Scientist: The target is a PadR family transcriptional regulator from Streptococcaceae: MEQTQLLKGILEGCVLEIISQREIYGYELIQILNEKGFNIVAGTVYPLLQKLEKKTYIRSRLKASPEGPDRKYFSLTKEGRLYLKMFWQQWEGLLTNVTNVRGGKSK

The starting nanobody, numbered sequentially along its chain, is: QLQLVESGGGLVQAGGSLRLSCTASGSTLGSGWFRQGPGKEREFVAYINSGSGSTYYADSVKGRFTISRDNAKNTLYLQMNSLKSEDTAVYYCAALVWRGDMYQLVWGKGTRVTVSS

Modelled complex:
């Protein structure tokens, strides 16, 4: 059973949002996600990064690291920034609908 | 496979109005408008949530533009009032499409709006 199925759609947006805030490498991204309360591992995050790069929403490059060997850093493309904007609008709508089902107030 | 077709663009005097339409060939969950002005990058204009009907606008168009949707016709609208020269742009309809394992943003071909003084 896929424990991450509930998270599948939102995780893309969260990953893109973190990358939008600064150029970042995969391990640092995993650390940030887990600091935010996700319980996520590299086996979930790296395949997602590969998909986002294939879709041209992010790009990567090798950069020198002052703390070790060269690392693969990610940043958003122009298309990725447009996608992320639309994603958050869609997500906010979904959140409203879910809240209404639970008996919460609509906006 | 999803196709978005915009219409309604044209030349209009400053202070005037135009209504843009976007017809989708299939189901969409959320949709909106973006625009690209001369020498500028494409920017967000407006979004409408298909379920709740909630709307969101860029600050530059708030109070002047109204987004709406006719679900029976699968058509998205953008009513543009009090047009200014800085509203001159190609306007694009956009929608999220589910592709089996992630969303993908789909674009229409665009419709040109020119606001003359």
């Amino acid at each position: 059973m896929e424990q991450t199925q509930l998270l599948k759609g939102i995780l893309e947006g969260c990953v893109l949002e973190i990358i939008s805030q600064r150029e970042i490498y995969g391990y640092e991204l995993i650390q940030i996600l887990n600091e935010k309360g996700f319980n996520i591992v590299a086996g979930t995050v790296y395949p997602l990064l590969q998909k986002l790069e294939k879709k041209t929403y992010i790009r990567s490059r090798l950069k020198a690291s002052p703390e070790g060997p060269d690392r693969k850093y990610f940043s958003l493309t122009k298309e990725g920034r447009l996608y992320l904007k639309m994603f958050w609008q869609q997500w906010e709508g979904l959140l409203t609908n879910v809240t209404n089902v639970r008996g919460g107030k609509s906006k | 496979q999803l196709q978005l077709v915009e219409s309604g663009g044209g030349l209009v005097q400053a202070g005037g109005s135009l209504r843009l339409s976007c017809t989708a060939s299939g189901s969409t969950l959320g949709s909106g408008w973006f625009r690209q002005g001369p020498g500028k990058e494409r920017e967000f204009v407006a979004y409408i949530n298909s379920g709740s009907g909630s709307t969101y606008y860029a600050d530059s168009v708030k109070g002047r533009f109204t987004i709406s949707r006719d679900n029976a016709k699968n058509t998205l609208y953008l009513q543009m009032n009090s047009l200014k020269s800085e509203d001159t742009a190609v306007y694009y309809c956009a929608a999220l499409v589910w592709r089996g394992d992630m969303y993908q943003l789909v674009w229409g071909k665009g419709t040109r709006v020119t606001v003359s003084s």

Colleague: Every structure and binding effect here is a computed prediction, not a measurement.

Scientist: Is the nanobody variant with Tyr47Val and Ser54Thr an upgrade or a downgrade?

Colleague: Neither; a sideways move is predicted. Val47 rests against the target's Met86 and Gln89, while Thr54 makes no lasting contact. The starting design has no reliable pose for comparison, and it remains the best design so far.

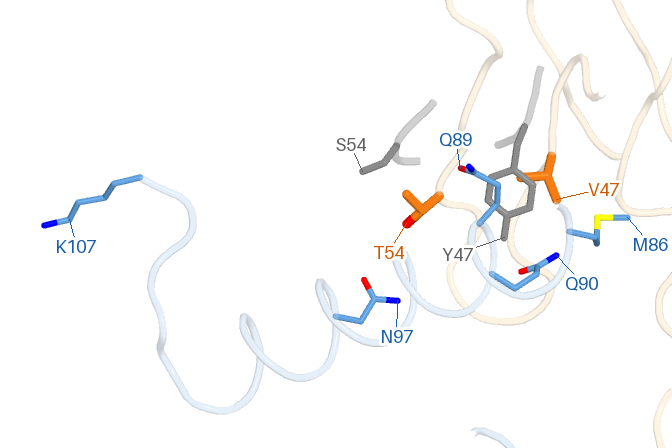
Tyr47Val and Ser54Thr, with old side chains gray, new ones orange, and target residues including Met86, Gln89 and Gln90 blue. These views use one predicted model apiece and draw its polar contacts as dashes; some don't hold up in repeat predictions, and the text doesn't count them.

Scientist: Does Leu29Val hurt binding?

Colleague: No, predicted binding is essentially unchanged. Val29 touches the target's Gln90 without evident benefit, so it is not kept.

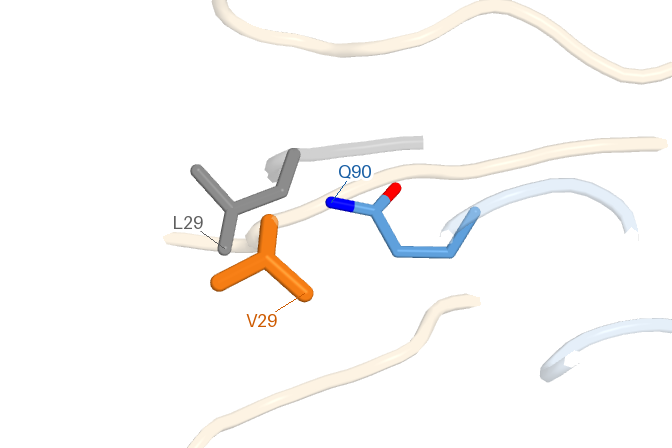
Leu29Val with the target's Gln90.

Scientist: Is the Tyr47Lys variant a stronger binder than the best design so far, or a weaker one?

Colleague: Neither; it is expected to bind equivalently. Lys47 lies against the target's Met86, Gln89 and Gln90, hydrogen bonding to the last. Those contacts bring no clear advantage, and Tyr47 stays.

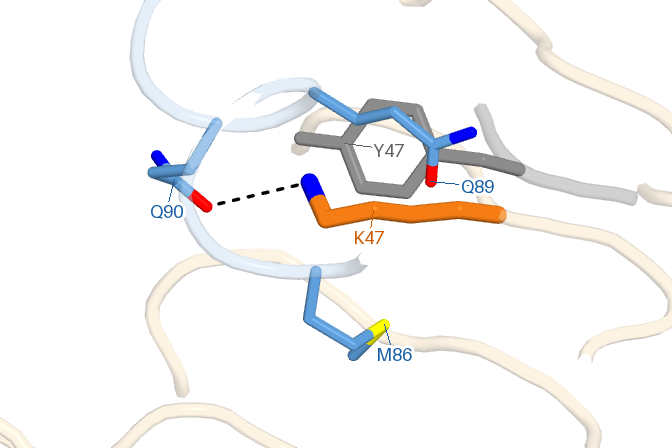
Tyr47Lys with the target's Met86, Gln89 and Gln90.

Scientist: With Gly32Asp and Leu96Phe, is binding tightened or loosened?

Colleague: Tightened, by the look of the prediction, and there is now a credible pose. Asp32 touches the target's Met86 and hydrogen bonds to Gln89. Phe96 sits against the target's Tyr83, Met86, Phe87 and Gln90, a largely hydrophobic helical patch that should suit its ring. Both are kept, though this variant cannot separate their contributions.

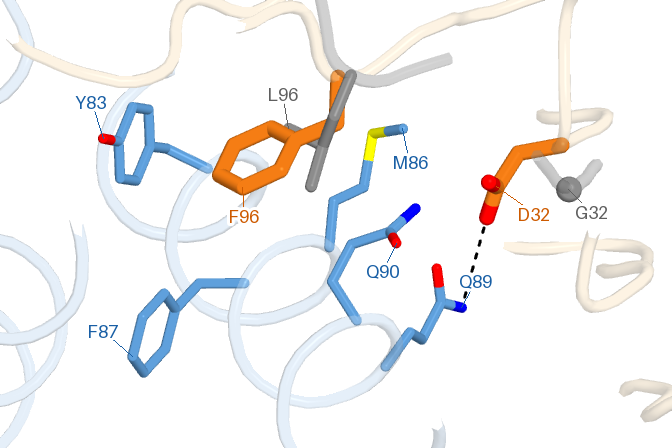
Gly32Asp and Leu96Phe with the target's Tyr83, Met86, Phe87, Gln89 and Gln90.

Scientist: Is adding Ser54Arg an upgrade or a downgrade?

Colleague: Neither, as modelled. Serine has no stable contact, and arginine only grazes the target's Thr96. The binder's Leu105 also loses contact with the target's Glu79. This variant is set aside.

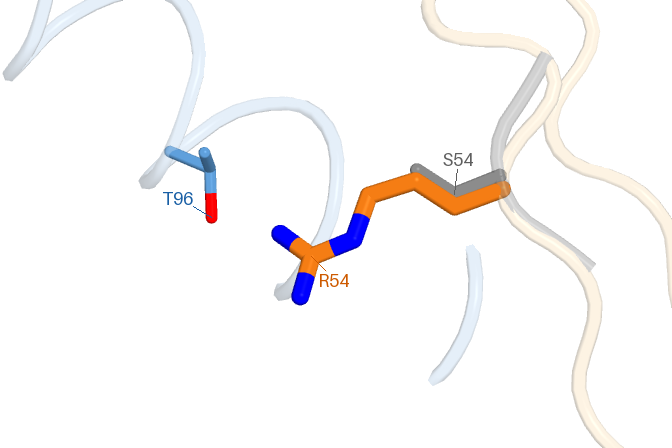
Ser54Arg with the target's Thr96.

Scientist: Does Gly100Asp hurt binding?

Colleague: No, it is predicted to help, and it is kept. Glycine makes no consistent contact, whereas Asp100 forms a salt bridge with the target's Lys55 and a backbone hydrogen bond with Lys51. A negative charge plausibly suits these lysines, although the binder's Asp101 loses its own bridge to Lys51.

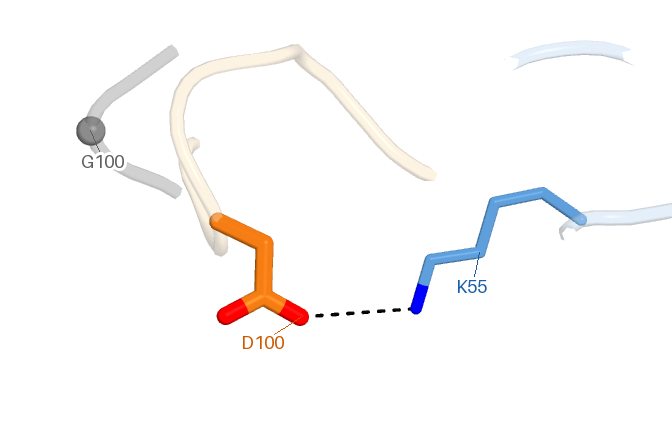
Gly100Asp with the target's Lys55, the old binder laid onto the new pose.

Scientist: Do Ser54Arg and Tyr103Arg together make a stronger binder or a weaker one?

Colleague: A stronger one in the prediction, so both carry forward. Like the tyrosine, Arg103 touches the target's Gly9 and makes a backbone hydrogen bond with Tyr83, but it adds a hydrogen bond to the backbone of Gly9, in a target loop. Arg103 is the likelier cause, since position 54 has no lasting contact before or after, and Ser54Arg alone changes little in the earlier design.

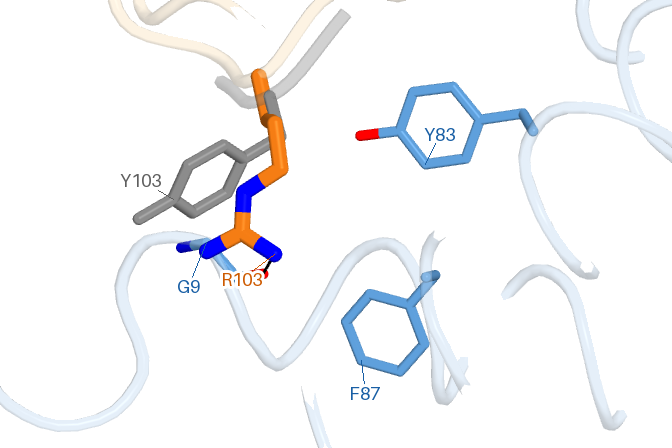
Tyr103Arg with the target's Gly9, Tyr83 and Phe87.

Scientist: Does Ser52Asn tighten or loosen binding?

Colleague: Seemingly neither, as computed. Both side chains only brush the target's Asn97, so there is probably little at stake. Ser52 stays.

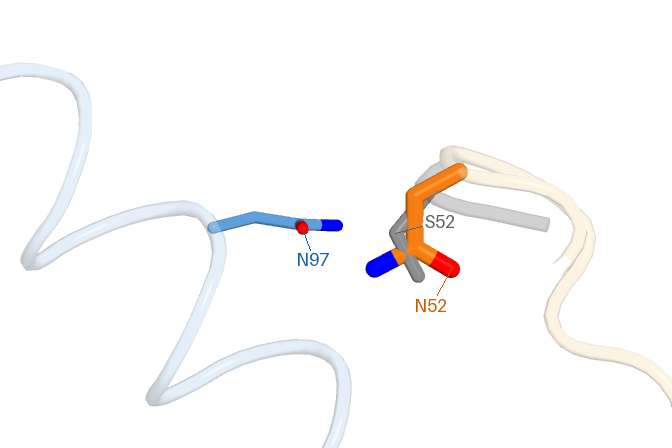
Ser52Asn with the target's Asn97.

Scientist: Is Asp101Ser with Met102Asp an upgrade or a downgrade?

Colleague: A predicted downgrade, so both are dropped. Ser101 gives up the salt bridges to the target's Lys8 and Lys51 that Asp101 makes in the best design so far. Met102 lies against the target's Lys51 and Tyr57; Asp102 instead bridges to Lys51 and Lys55, but sits near the target's Glu12, which may repel it.

The binder's Arg103 gains a backbone hydrogen bond to the target's Lys55, but Asp100 loses its bridge there, and the binder's Trp98 leaves the target's Lys8 and Gly9. The new contacts apparently cannot repay these losses.

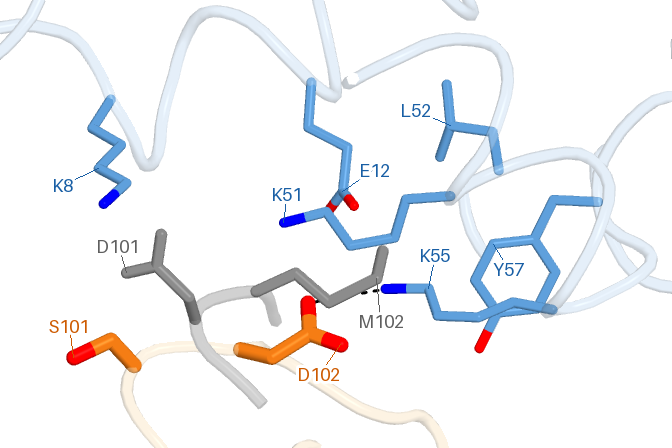
Asp101Ser and Met102Asp with target residues including Lys8, Glu12, Lys51, Lys55 and Tyr57.

Scientist: Does Phe96Ile hurt binding?

Colleague: Yes, predicted binding suffers badly, so Phe96 stays. Isoleucine retains the target's Tyr83, Met86 and Gln90 but misses Phe87, perhaps because it branches close to the backbone. Elsewhere, the binder's Trp98 loses the target's Lys8 and Gly9, its Met102 trades the target's Tyr57 for Lys55, and its Arg103 gains packing against Tyr83.

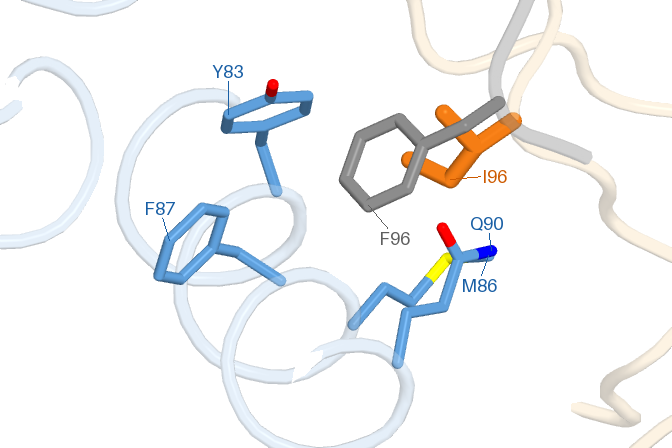
Phe96Ile with the target's Tyr83, Met86, Phe87 and Gln90.

Scientist: Is the variant with Phe96Trp and Asp101Tyr a stronger binder or a weaker one?

Colleague: A far weaker one, by prediction, and it is discarded. No trustworthy pose remains to explain why. Tryptophan may be too bulky for the patch Phe96 occupies, and tyrosine lacks the charge behind Asp101's salt bridges; either could be responsible.

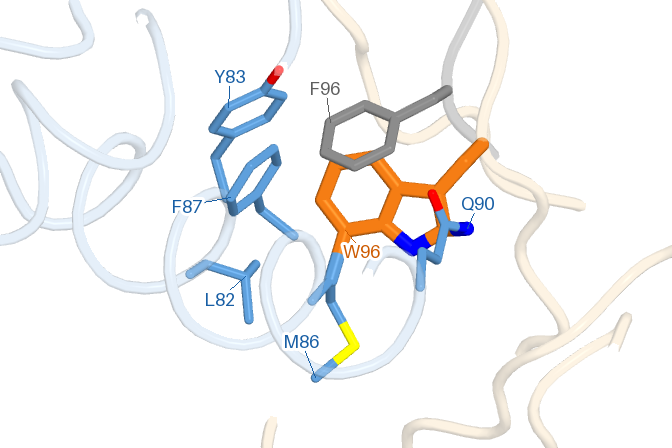
Phe96Trp with the target's Leu82, Tyr83, Met86, Phe87 and Gln90.

Scientist: With Leu105Tyr, is binding tightened or loosened?

Colleague: Greatly loosened, the prediction suggests, so leucine stays. Leu105 nestles against the target's Leu82, Tyr83 and Met86 and makes a backbone hydrogen bond with Tyr57. With tyrosine, the nanobody cannot be placed reliably. A larger ring with a polar tip may not fit this hydrophobic spot.

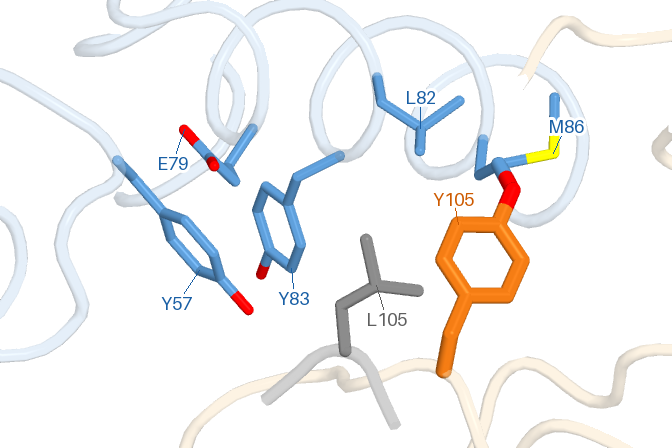
Leu105Tyr with the target's Tyr57, Glu79, Leu82, Tyr83 and Met86.

Scientist: Is Phe96Tyr with Gln104Leu an upgrade or a downgrade?

Colleague: A large predicted downgrade, with no dependable pose, so neither is kept. Tyrosine would bring a hydroxyl to Phe96's mostly nonpolar surroundings, while leucine replaces a polar side chain lying against the target's Lys55. Both are plausible costs, but they cannot be separated here.

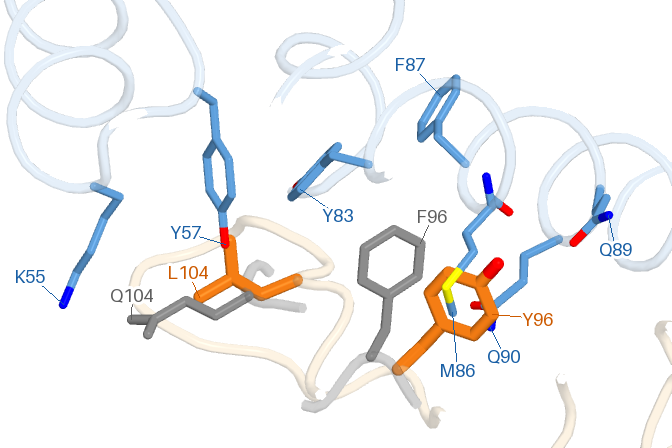
Phe96Tyr and Gln104Leu laid onto the earlier design's pose, with target residues including Lys55, Tyr83 and Phe87.

Scientist: Do Asp101Lys and Gln104Ala hurt binding?

Colleague: Yes, they are expected to hurt it severely, and both are rejected. Lys101 loses the bridges to the target's Lys8 and Lys51 and only skims Glu12. Ala104 loses the target's Lys55 and scarcely reaches Tyr57 and Tyr83, though the binder's Met102 gains contact with Lys55 and Tyr83. Reversing a charge beside lysines probably costs something, as may shortening residue 104.

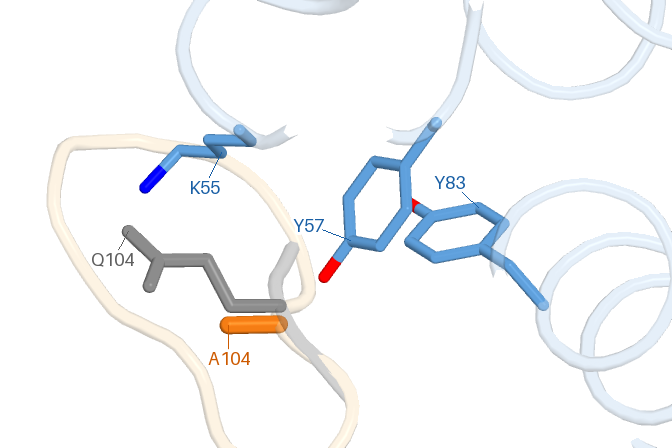
Gln104Ala with the target's Lys55, Tyr57 and Tyr83.

Scientist: Does Phe96Leu make a stronger binder or a weaker one?

Colleague: Neither; modelled binding is equivalent, and Phe96 stays. Leucine touches the same target residues, including the Phe87 that isoleucine misses, and adds a backbone hydrogen bond with Gln90. The binder's Arg103 and Leu105 gain packing against the target's Tyr83 and Glu79, respectively. Shape thus seems to matter more than aromaticity. Restoring the starting leucine at no clear cost also hints that Asp32 underlies the earlier joint gain, although the background now differs.

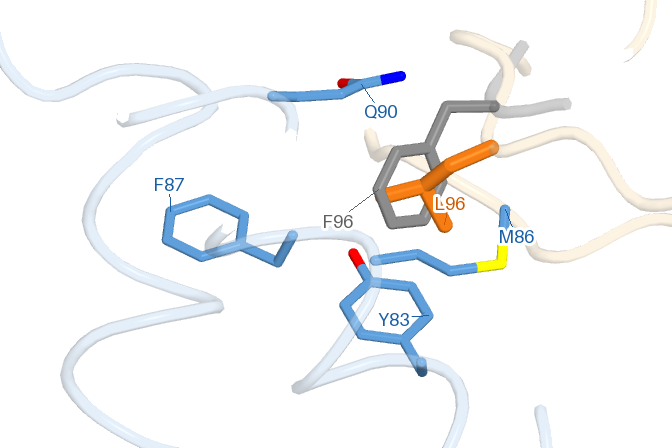
Phe96Leu with the target's Tyr83, Met86, Phe87 and Gln90.

Scientist: With Gln104Glu, is binding tightened or loosened?

Colleague: Tightened, going by the prediction, and the substitution is kept. Glutamine merely rests against the target's Lys55, whereas the similarly sized glutamate forms a salt bridge, the likely source of the gain. The binder's Asp100 and Met102 also settle against that lysine, and Met102 reaches the target's Leu52.

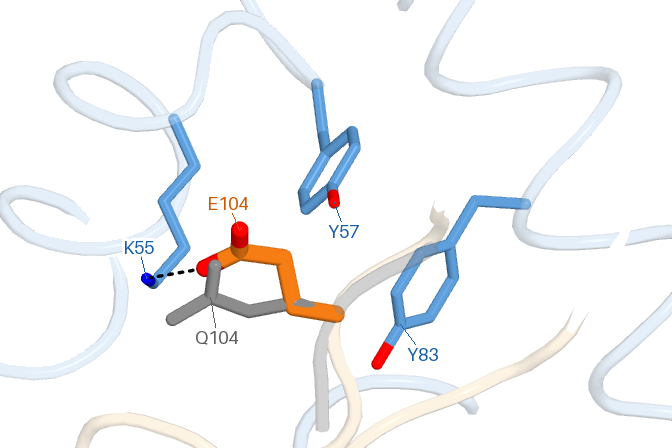
Gln104Glu with the target's Lys55, Tyr57 and Tyr83.

Scientist: Is Asp100Trp an upgrade or a downgrade?

Colleague: A steep predicted downgrade, so Asp100 stays. Aspartate bridges to the target's Lys55 and makes a backbone hydrogen bond with Lys51; tryptophan yields no convincing pose. Lost charge, added bulk or both may be the reason.

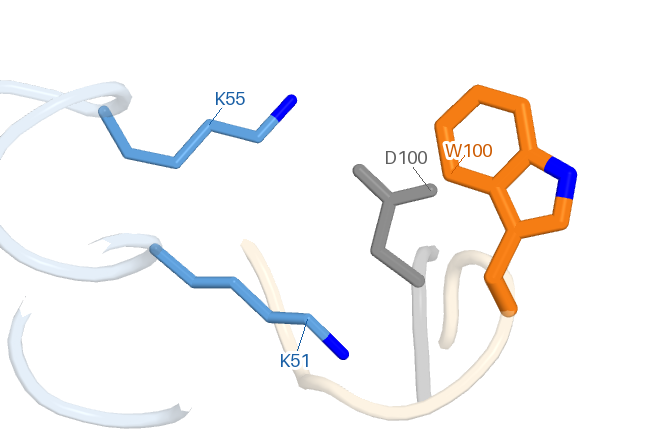
Asp100Trp with the target's Lys51 and Lys55.

Scientist: Which design is best overall?

Colleague: The one carrying Gly32Asp, Ser54Arg, Leu96Phe, Gly100Asp, Tyr103Arg and Gln104Glu. It has a confidently modelled interface and is predicted to bind far better than the start. Its sequence is: QLQLVESGGGLVQAGGSLRLSCTASGSTLGSDWFRQGPGKEREFVAYINSGSGRTYYADSVKGRFTISRDNAKNTLYLQMNSLKSEDTAVYYCAAFVWRDDMRELVWGKGTRVTVSS

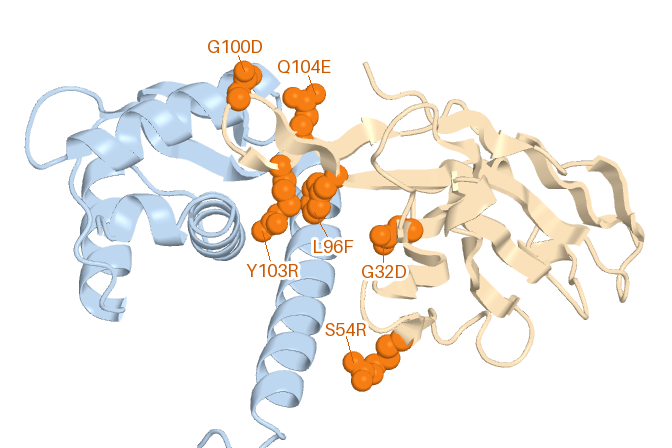
The final complex, with the target pale blue, the binder pale orange, and side chains that differ from the start as orange spheres.

Scientist: What does this target want from a binder?

Colleague: The predictions favor well-fitting hydrophobic side chains against the target helix bearing Leu82, Tyr83, Met86 and Phe87: phenylalanine or leucine at binder position 96 and leucine at 105, supported by the binder's Phe34 and Trp107. They also favor acidic residues at binder positions 100 and 104, facing the target's Lys55, and probably at 101. The binder's Met102 adds broad packing, while its Asp32 and Arg103 hydrogen bond to the target's Gln89 and Gly9 backbone, respectively.

They disfavor isoleucine at 96, tyrosine at 105 and tryptophan at 100. Larger rings at 96, loss of the acid at 101, aspartate at 102 and nonpolar residues at 104 also look risky, though that evidence comes only from paired substitutions.